Reading a Nanobody Interface Through Its Mutations

Our target is binder of sperm protein homolog 1-like, from Eutheria, possibly a single domain of it: MAWHWGLLLAWVCLLHSAVALLEEETITHFPEIRDGECVFPFYYKNGTHYDCIKGKAKHKWCSLNETYKGYWKYCAREDFASCVFPFWYRRLIYWECTDDGNAFGRKWCSLTQNFNKDRVWKYC

Our starting binder is a nanobody: QLQLVESGGGLVQAGGSLRLSCTASGSTDRIGWFRQGPGKEREFVAYIDYDDGSTYYADSVKGRFTISRDNAKNTLYLQMNSLKSEDTAVYYCAREDRSDPPSTVWGKGTRVTVSS

Predicted starting complex, target first:
């Protein structure tokens, strides 16, 4: 709705609510960098994401809400998901990064508490 | 299917040289060589980090062994010089695999015997 100046004042008539609600909805969709912390996990296109994703975008990005509502940012180094401790893998609990299963010794960690279920990880 | 195929093992006299080859298809983060001597546990020998091409060697082989790769042929090499009886082992090509969780893919191994 492209109501500008005149509407506000005129309609402030008591029953403001409609105009105010429209303005609030418009404002809440407004992207602002200062608001921007990645939220993990986030839901986007029928999937749950525990780290920054690329999809069709030029760089990896994250949602700024638990359910994607059009508010997002490209990930800087510090925006990528962190290890979650402790985490469950097979029959053990891990309180730190592990190289279990990797003979090259590069350590990894889970991005969720239940790795047996979620199977998402990163190198440490 | 990721597959590693080693070749080049054999019998060589101490002080001699051998070159091992490993054909490796697919993408990887690190690829390299391990060995298992008689009655011993498998130990690290050398690897190449795919990201920056850096090479890493076990202390026992530094200056004598050289790891390299030919990306056009998808082939990893281990040039072994100044061989000692202690180098007698089955040598395995291996690579990192980004499975969930990350793991190691092993080749079948090739036997190197260093006689004095």
């Amino acid at each position: 709705m492209a109501w500008h100046w005149g509407l506000l004042l005129a309609w402030v008539c008591l029953l403001h609510s409609a105009v105010a609600l429209l303005e609030e909805e418009t404002i809440t969709h407004f992207p602002e960098i200062r608001d921007g912390e990645c939220v993990f996990p986030f839901y986007y296109k029928n999937g749950t994401h525990y780290d920054c994703i690329k999809g069709k975008a030029k760089h990896k990005w994250c949602s700024l809400n638990e359910t994607y509502k059009g508010y997002w940012k490209y990930c800087a180094r510090e925006d990528f998901a962190s290890c979650v401790f402790p985490f469950w893998y097979r029959r053990l609990i891990y309180w730190e990064c592990t190289d279990d299963g990797n003979a090259f010794g590069r350590k990894w960690c889970s991005l969720t508490q239940n790795f047996n279920k979620d199977r998402v990880w990163k190198y440490c | 299917q990721l597959q590693l195929v080693e070749s080049g093992g054999g019998l060589v006299q101490a002080g001699g040289s051998l070159r091992l080859s490993c054909t490796a298809s697919g993408s990887t983060d690190r690829i390299g060589w391990f060995r298992q001597g008689p009655g011993k546990e498998r130990e690290f020998v050398a690897y190449i980090d795919y990201d920056d091409g850096s090479t890493y060697y076990a202390d026992s082989v530094k200056g004598r062994f050289t790891i390299s790769r030919d990306n056009a042929k998808n082939t990893l090499y281990l040039q072994m010089n100044s061989l000692k009886s202690e180098d007698t082992a089955v040598y395995y090509c291996a690579r990192e695999d980004r499975s969930d969780p990350p793991s190691t893919v092993w080749g079948k191994g090739t036997r190197v015997t260093v006689s004095s």

The site combines aromatic target residues, including Y89, F104, W108, W121 and Y123, with positive ones such as R106 and R119. The nanobody meets them with its third binding loop, R30 and several framework residues. Numbering is sequential along each chain and follows no antibody scheme. Every structure here, and every gain or loss in binding, is computed rather than measured. Each round is compared with the best design so far.

Suppose someone swaps in E96R. Is that a predicted upgrade for binding? No, a large downgrade. Binder E96 rests against target F104 and forms a salt bridge with target R106. The variant cannot be placed reliably, but arginine probably turns that attraction into repulsion.

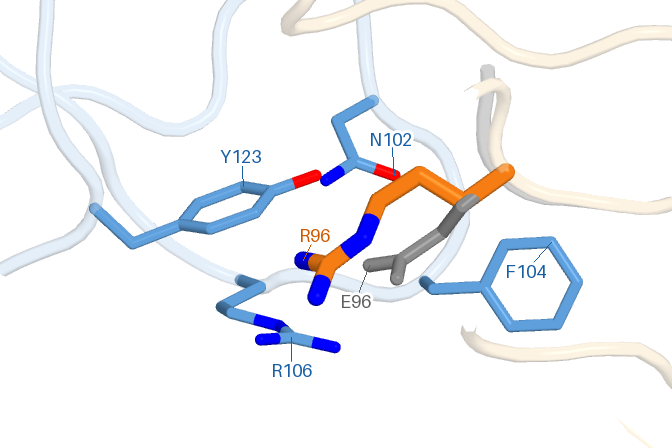
E96R overlaid on the earlier pose, with the old side chain gray, the new one orange, and target N102, F104, R106 and Y123 blue. These views use one predicted model apiece and draw its polar contacts as dashes; the text goes by what most predictions agree on, which may be fewer bonds.

Up, down, or flat: predicted binding after S99M? Down. Binder S99 hydrogen-bonds to target W121 through its backbone, which methionine could also do. With no dependable model of the variant, the contacts leave this loss unexplained.

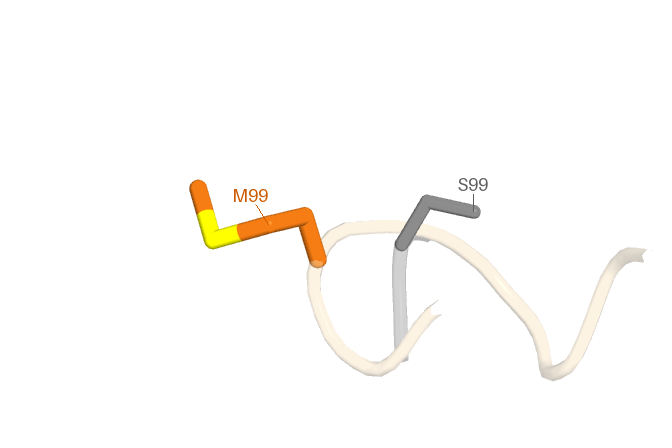
S99M overlaid on the earlier pose.

Is modelled binding preserved, improved, or reduced following R30W? Reduced, sharply. Binder R30 lies against target F104 and R106, despite sharing the latter's charge. The variant's placement is uncertain, but a rigid ring may fit poorly where a flexible chain sat.

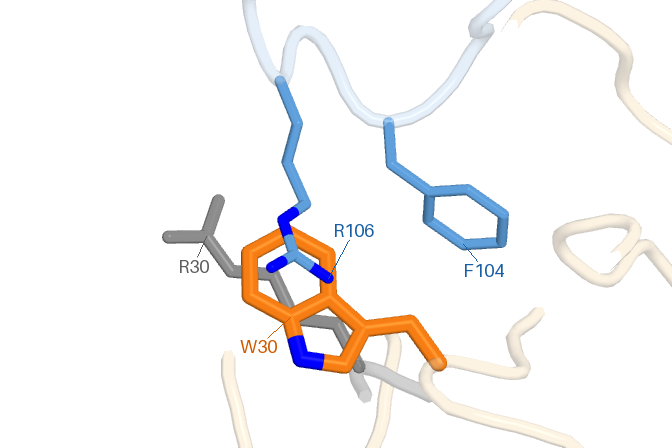
R30W with target F104 and R106.

Does Y47D+R98G reduce predicted binding? Yes, greatly. Binder Y47 touches target F104, while binder R98 lies along target W121 and Y123. No trustworthy pose emerges. Both mutations plausibly uncover aromatic surface, and we cannot divide the blame.

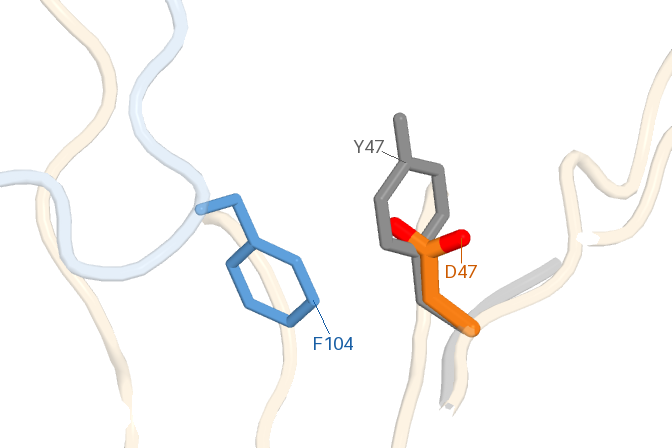
Y47D overlaid on the earlier pose, with target F104.

True or false: G32P+P102E is expected to outperform the best design so far. False, it falls far short. Binder G32 grazes target F104, and binder P102 nestles among target W108, W121 and Y123. The new arrangement is unclear; proline could distort the framework, or glutamate could put charge among those rings.

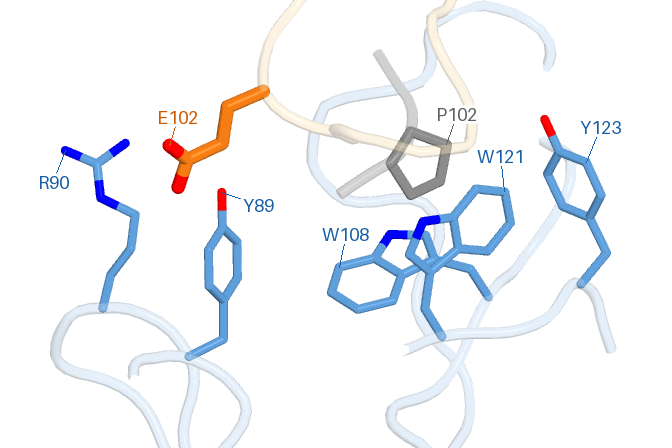
P102E overlaid on the earlier pose, with target Y89, W108, W121 and Y123.

Suppose we take E96Y+P102S. Is an upgrade predicted? No, a steep downgrade, with no reliable pose. Tyrosine cannot keep the salt bridge to target R106, and serine offers target W108, W121 and Y123 less nonpolar surface. Either could matter.

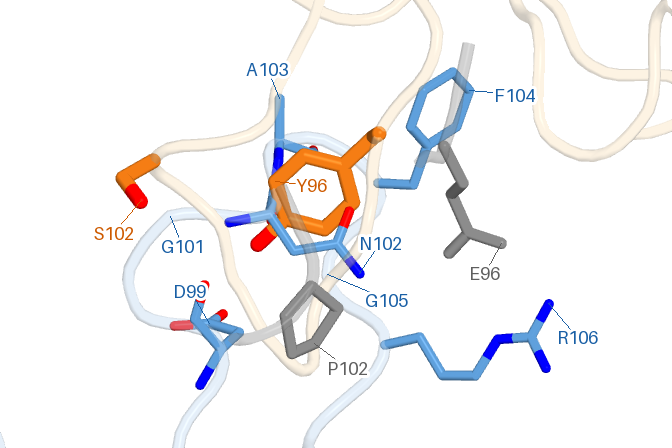
E96Y+P102S overlaid on the earlier pose, with target N102, A103, F104 and R106.

After T104V, is computed binding up, down, or flat? Far down. Binder T104 pairs backbones with target G101, touches target A103 and F104, and hydrogen-bonds to the A103 backbone. The variant's pose is unresolved, but valine is nearly threonine's shape, which points to the missing hydroxyl.

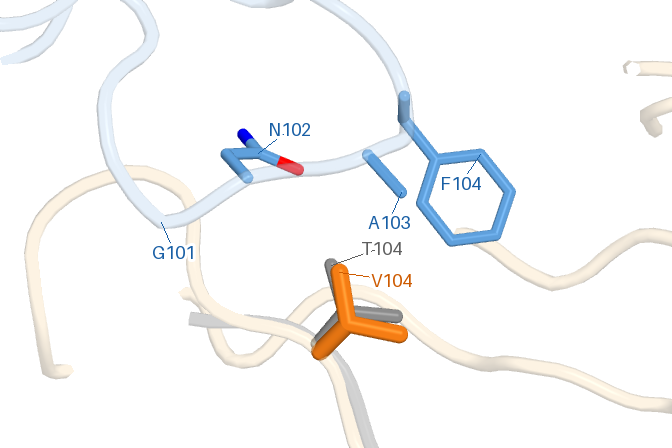
T104V overlaid on the earlier pose, with target G101 through F104.

Following D51L+S103N, is predicted binding preserved, improved, or reduced? Improved, and both mutations carry forward. Binder D51 has no lasting partner, whereas L51 settles against target Y44 and K45. Binder residue 103 only brushes the target either way. Elsewhere, binder D29, D52 and R98 gain contacts with target Y123, G55 and T48 respectively, while binder T104 leaves target F104. Leucine's nonpolar contact is a plausible cause, though it is not tested alone.

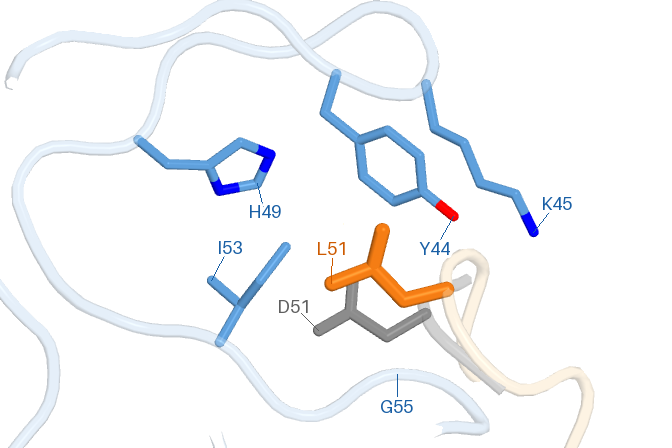
D51L, the old binder overlaid on the new pose, with target Y44, K45 and I53.

On this new background, does R30W reduce modelled binding? Yes, severely again. Binder R30 still leans on target F104 and R106, and tryptophan again yields no convincing pose. The repeat suggests a local mismatch.

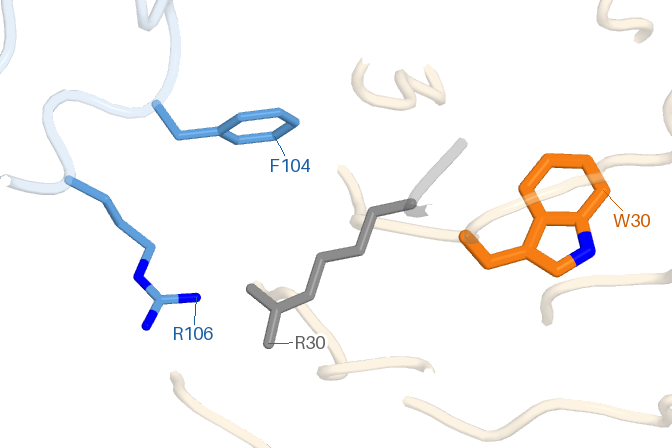
R30W beside target F104 and R106.

True or false: S27M+R98S is predicted to beat the best design so far. False, it underperforms. Binder S27 hydrogen-bonds to the backbone of target N46, while methionine finds no stable contact. Binder R98 bonds to the backbone of target T48 and lies against target H49 and W121, while serine merely skims W121. Either loss could account for the drop.

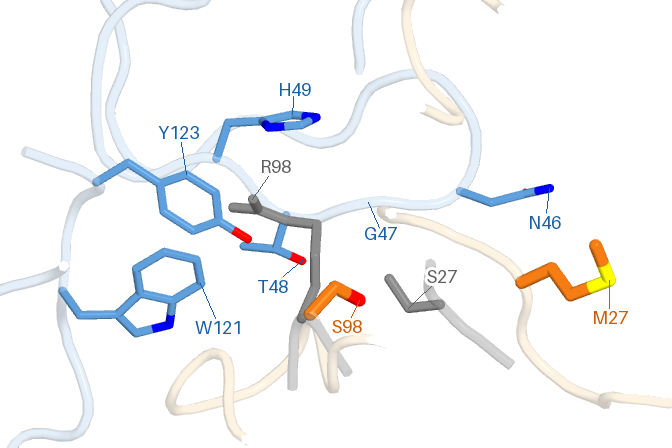
S27M+R98S with target N46, T48, H49 and W121.

Suppose S27Q+R30Q goes in. Should we expect an upgrade? No, a downgrade is predicted. Binder Q27 touches target N46 without serine's hydrogen bond, and binder Q30 keeps target R106 but loses target F104. Binder D29 also leaves target Y123, and binder R98 loses its bond to target T48. Removing the like-charge pairing apparently does not repay these losses.

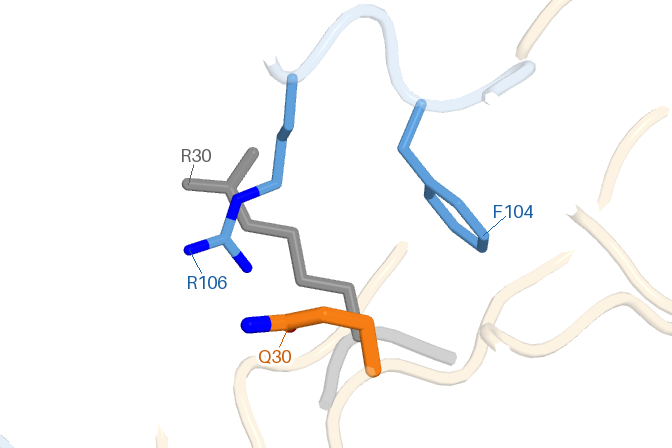
R30Q with target F104 and R106.

Up, down, or flat: modelled binding after S27P+R98P? Down, a long way. Binder P27 touches target N46 but lacks the hydrogen bond. Binder P98 makes a backbone bond to target W121 in place of arginine's contacts with target T48, H49 and W121. Lost reach and stiffened loops may both contribute.

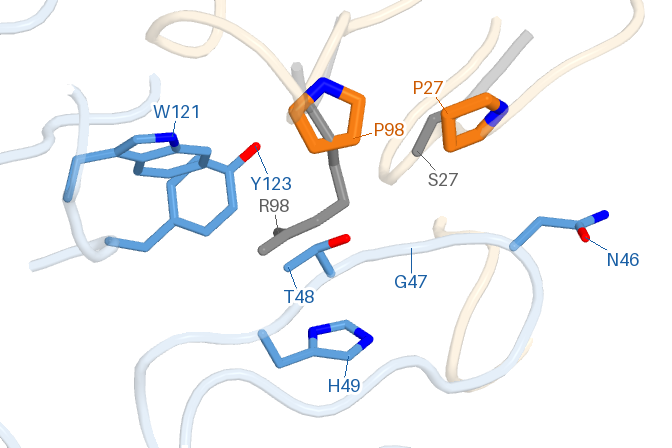
S27P+R98P with target N46, T48, H49 and W121.

Does R30I+R95A leave predicted binding preserved, improved, or reduced? Greatly reduced. Binder I30 still meets target F104 and R106, and binder residue 95 grazes F104 before and after. Yet binder R98 loses its hold on target T48, H49 and W121, suggesting an indirect effect on loop shape.

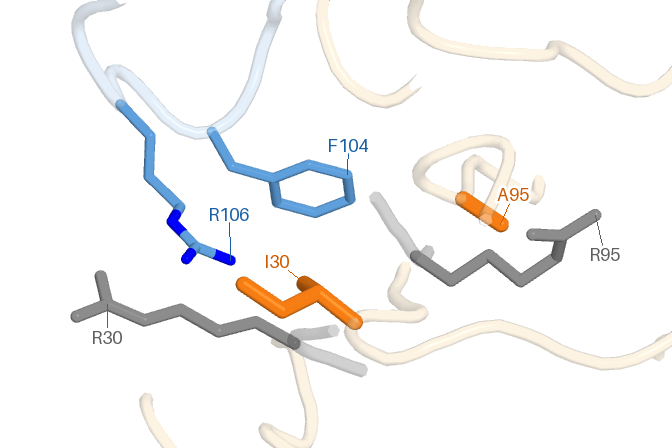
R30I+R95A with target F104 and R106.

Does R30I+N103S reduce computed binding? Yes, by a wide margin. Isoleucine retains the contacts with target F104 and R106, and serine, like asparagine, hardly reaches target G101. However, binder D29 parts from target Y123, and binder R98 from target H49. R30I is common to this round and the previous one, making it a suspect, though unproven.

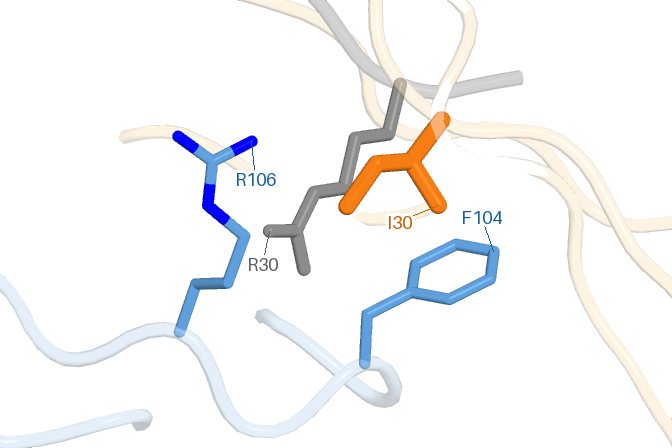
R30I with target F104 and R106.

True or false: S27R+D49E is predicted to outperform the best design so far. True, and both mutations are kept. Binder D49 scarcely reaches target R106, but glutamate, one carbon longer, forms a salt bridge. Binder R27 trades serine's hydrogen bond for packing against target N46. Binder Y50 also gains that partner, while binder R98 slips off target H49. The bridge is an appealing explanation, but the pair shares the credit.

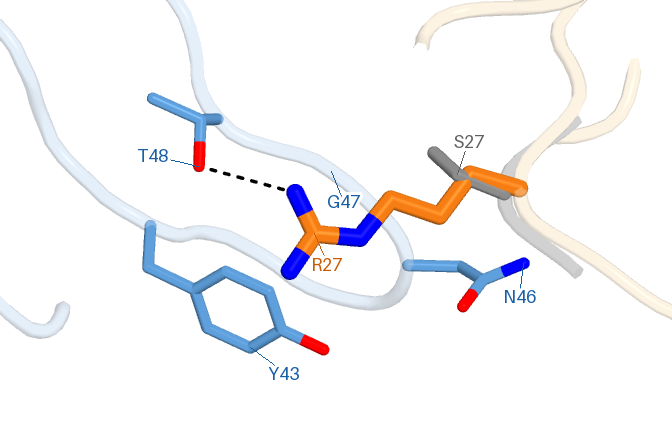
S27R with target Y43, N46, G47 and T48.

Suppose someone introduces Y50E. Is that a modelled upgrade? No, a downgrade. The binder's tyrosine rests on target N46, whereas glutamate holds no persistent contact. The ring seems to supply a surface that the acid cannot.

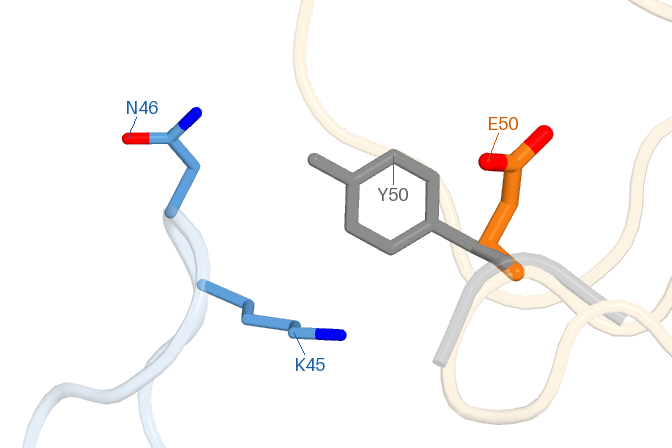
Y50E with target K45 and N46.

Does P102G send predicted binding up, down, or leave it flat? Up, and it carries forward. Binder P102 sits against target W108, W121 and Y123 and bonds through its backbone to target N102. Glycine instead makes a backbone bond to target Y89. Binder R98, S99 and D100 gain hydrogen bonds to target W121, R119 and Y89 respectively, while binder D100 gives up earlier contacts with target R119 and W121. Glycine's flexibility may let the loop resettle; the earlier glutamate and serine lack that freedom, but also came with other mutations.

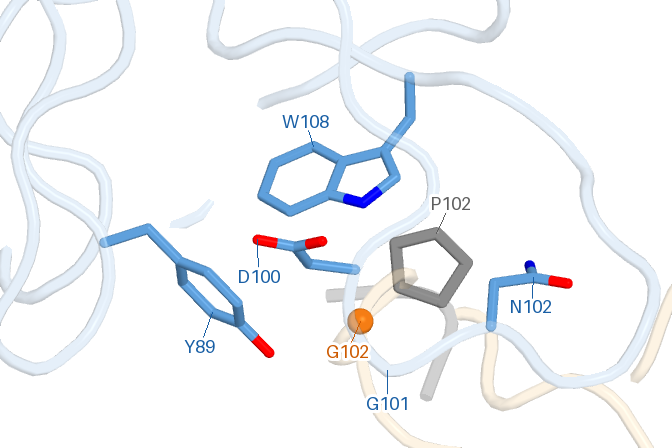
P102G, the old binder overlaid on the new pose, with target Y89, N102 and W108.

Is expected binding preserved, improved, or reduced following E96Q+T104N? Heavily reduced. Binder Q96 keeps its contacts with target N102, F104 and Y123 but loses the salt bridge to target R106. Binder N104 still bonds to target G101 and A103 but loses the backbone pairing with G101. Other contacts shift, including lost bonds from binder T28 and D29 to target N46. Charge, backbone geometry or both may be responsible.

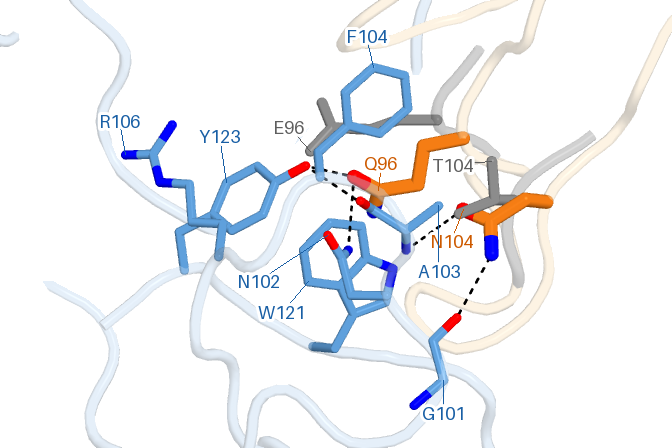
E96Q+T104N with target G101, N102, A103, F104, R106 and Y123.

The best design overall carries S27R+D49E+D51L+P102G+S103N. It is predicted to bind far better than the start, with a confidently modelled interface.

Its sequence is: QLQLVESGGGLVQAGGSLRLSCTASGRTDRIGWFRQGPGKEREFVAYIEYLDGSTYYADSVKGRFTISRDNAKNTLYLQMNSLKSEDTAVYYCAREDRSDPGNTVWGKGTRVTVSS

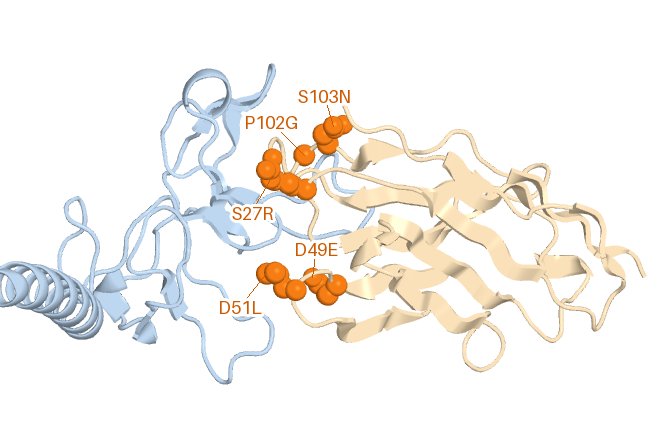
The whole final complex, target pale blue and binder pale orange, with side chains that differ from the start as orange spheres.

So what does this target want? Around target A103 and F104, the predictions favor a design with aromatic cover from binder F34, Y47 and W106, plus arginine at binder position 30 despite the nearby positive charge. They favor glutamates at binder positions 49 and 96 facing target R106, and threonine at binder position 104 to bond with the target backbone.

Along target Y43 to H49, the favored binder offers arginine at 27, tyrosine at 50, nonpolar leucine at 51, and arginine at 98, which also reaches target W121. At the loop tip, it has glycine at 102, P101 against target W108, F115 and W121, and D100 forming salt bridges with target R90 and R119.

The predictions discourage replacing binder R30, removing the charge of E96, shortening R98, stripping the hydroxyl from T104, or exchanging the contacting tyrosines for acids. Several of these preferences rest on paired mutations, so hold those more loosely.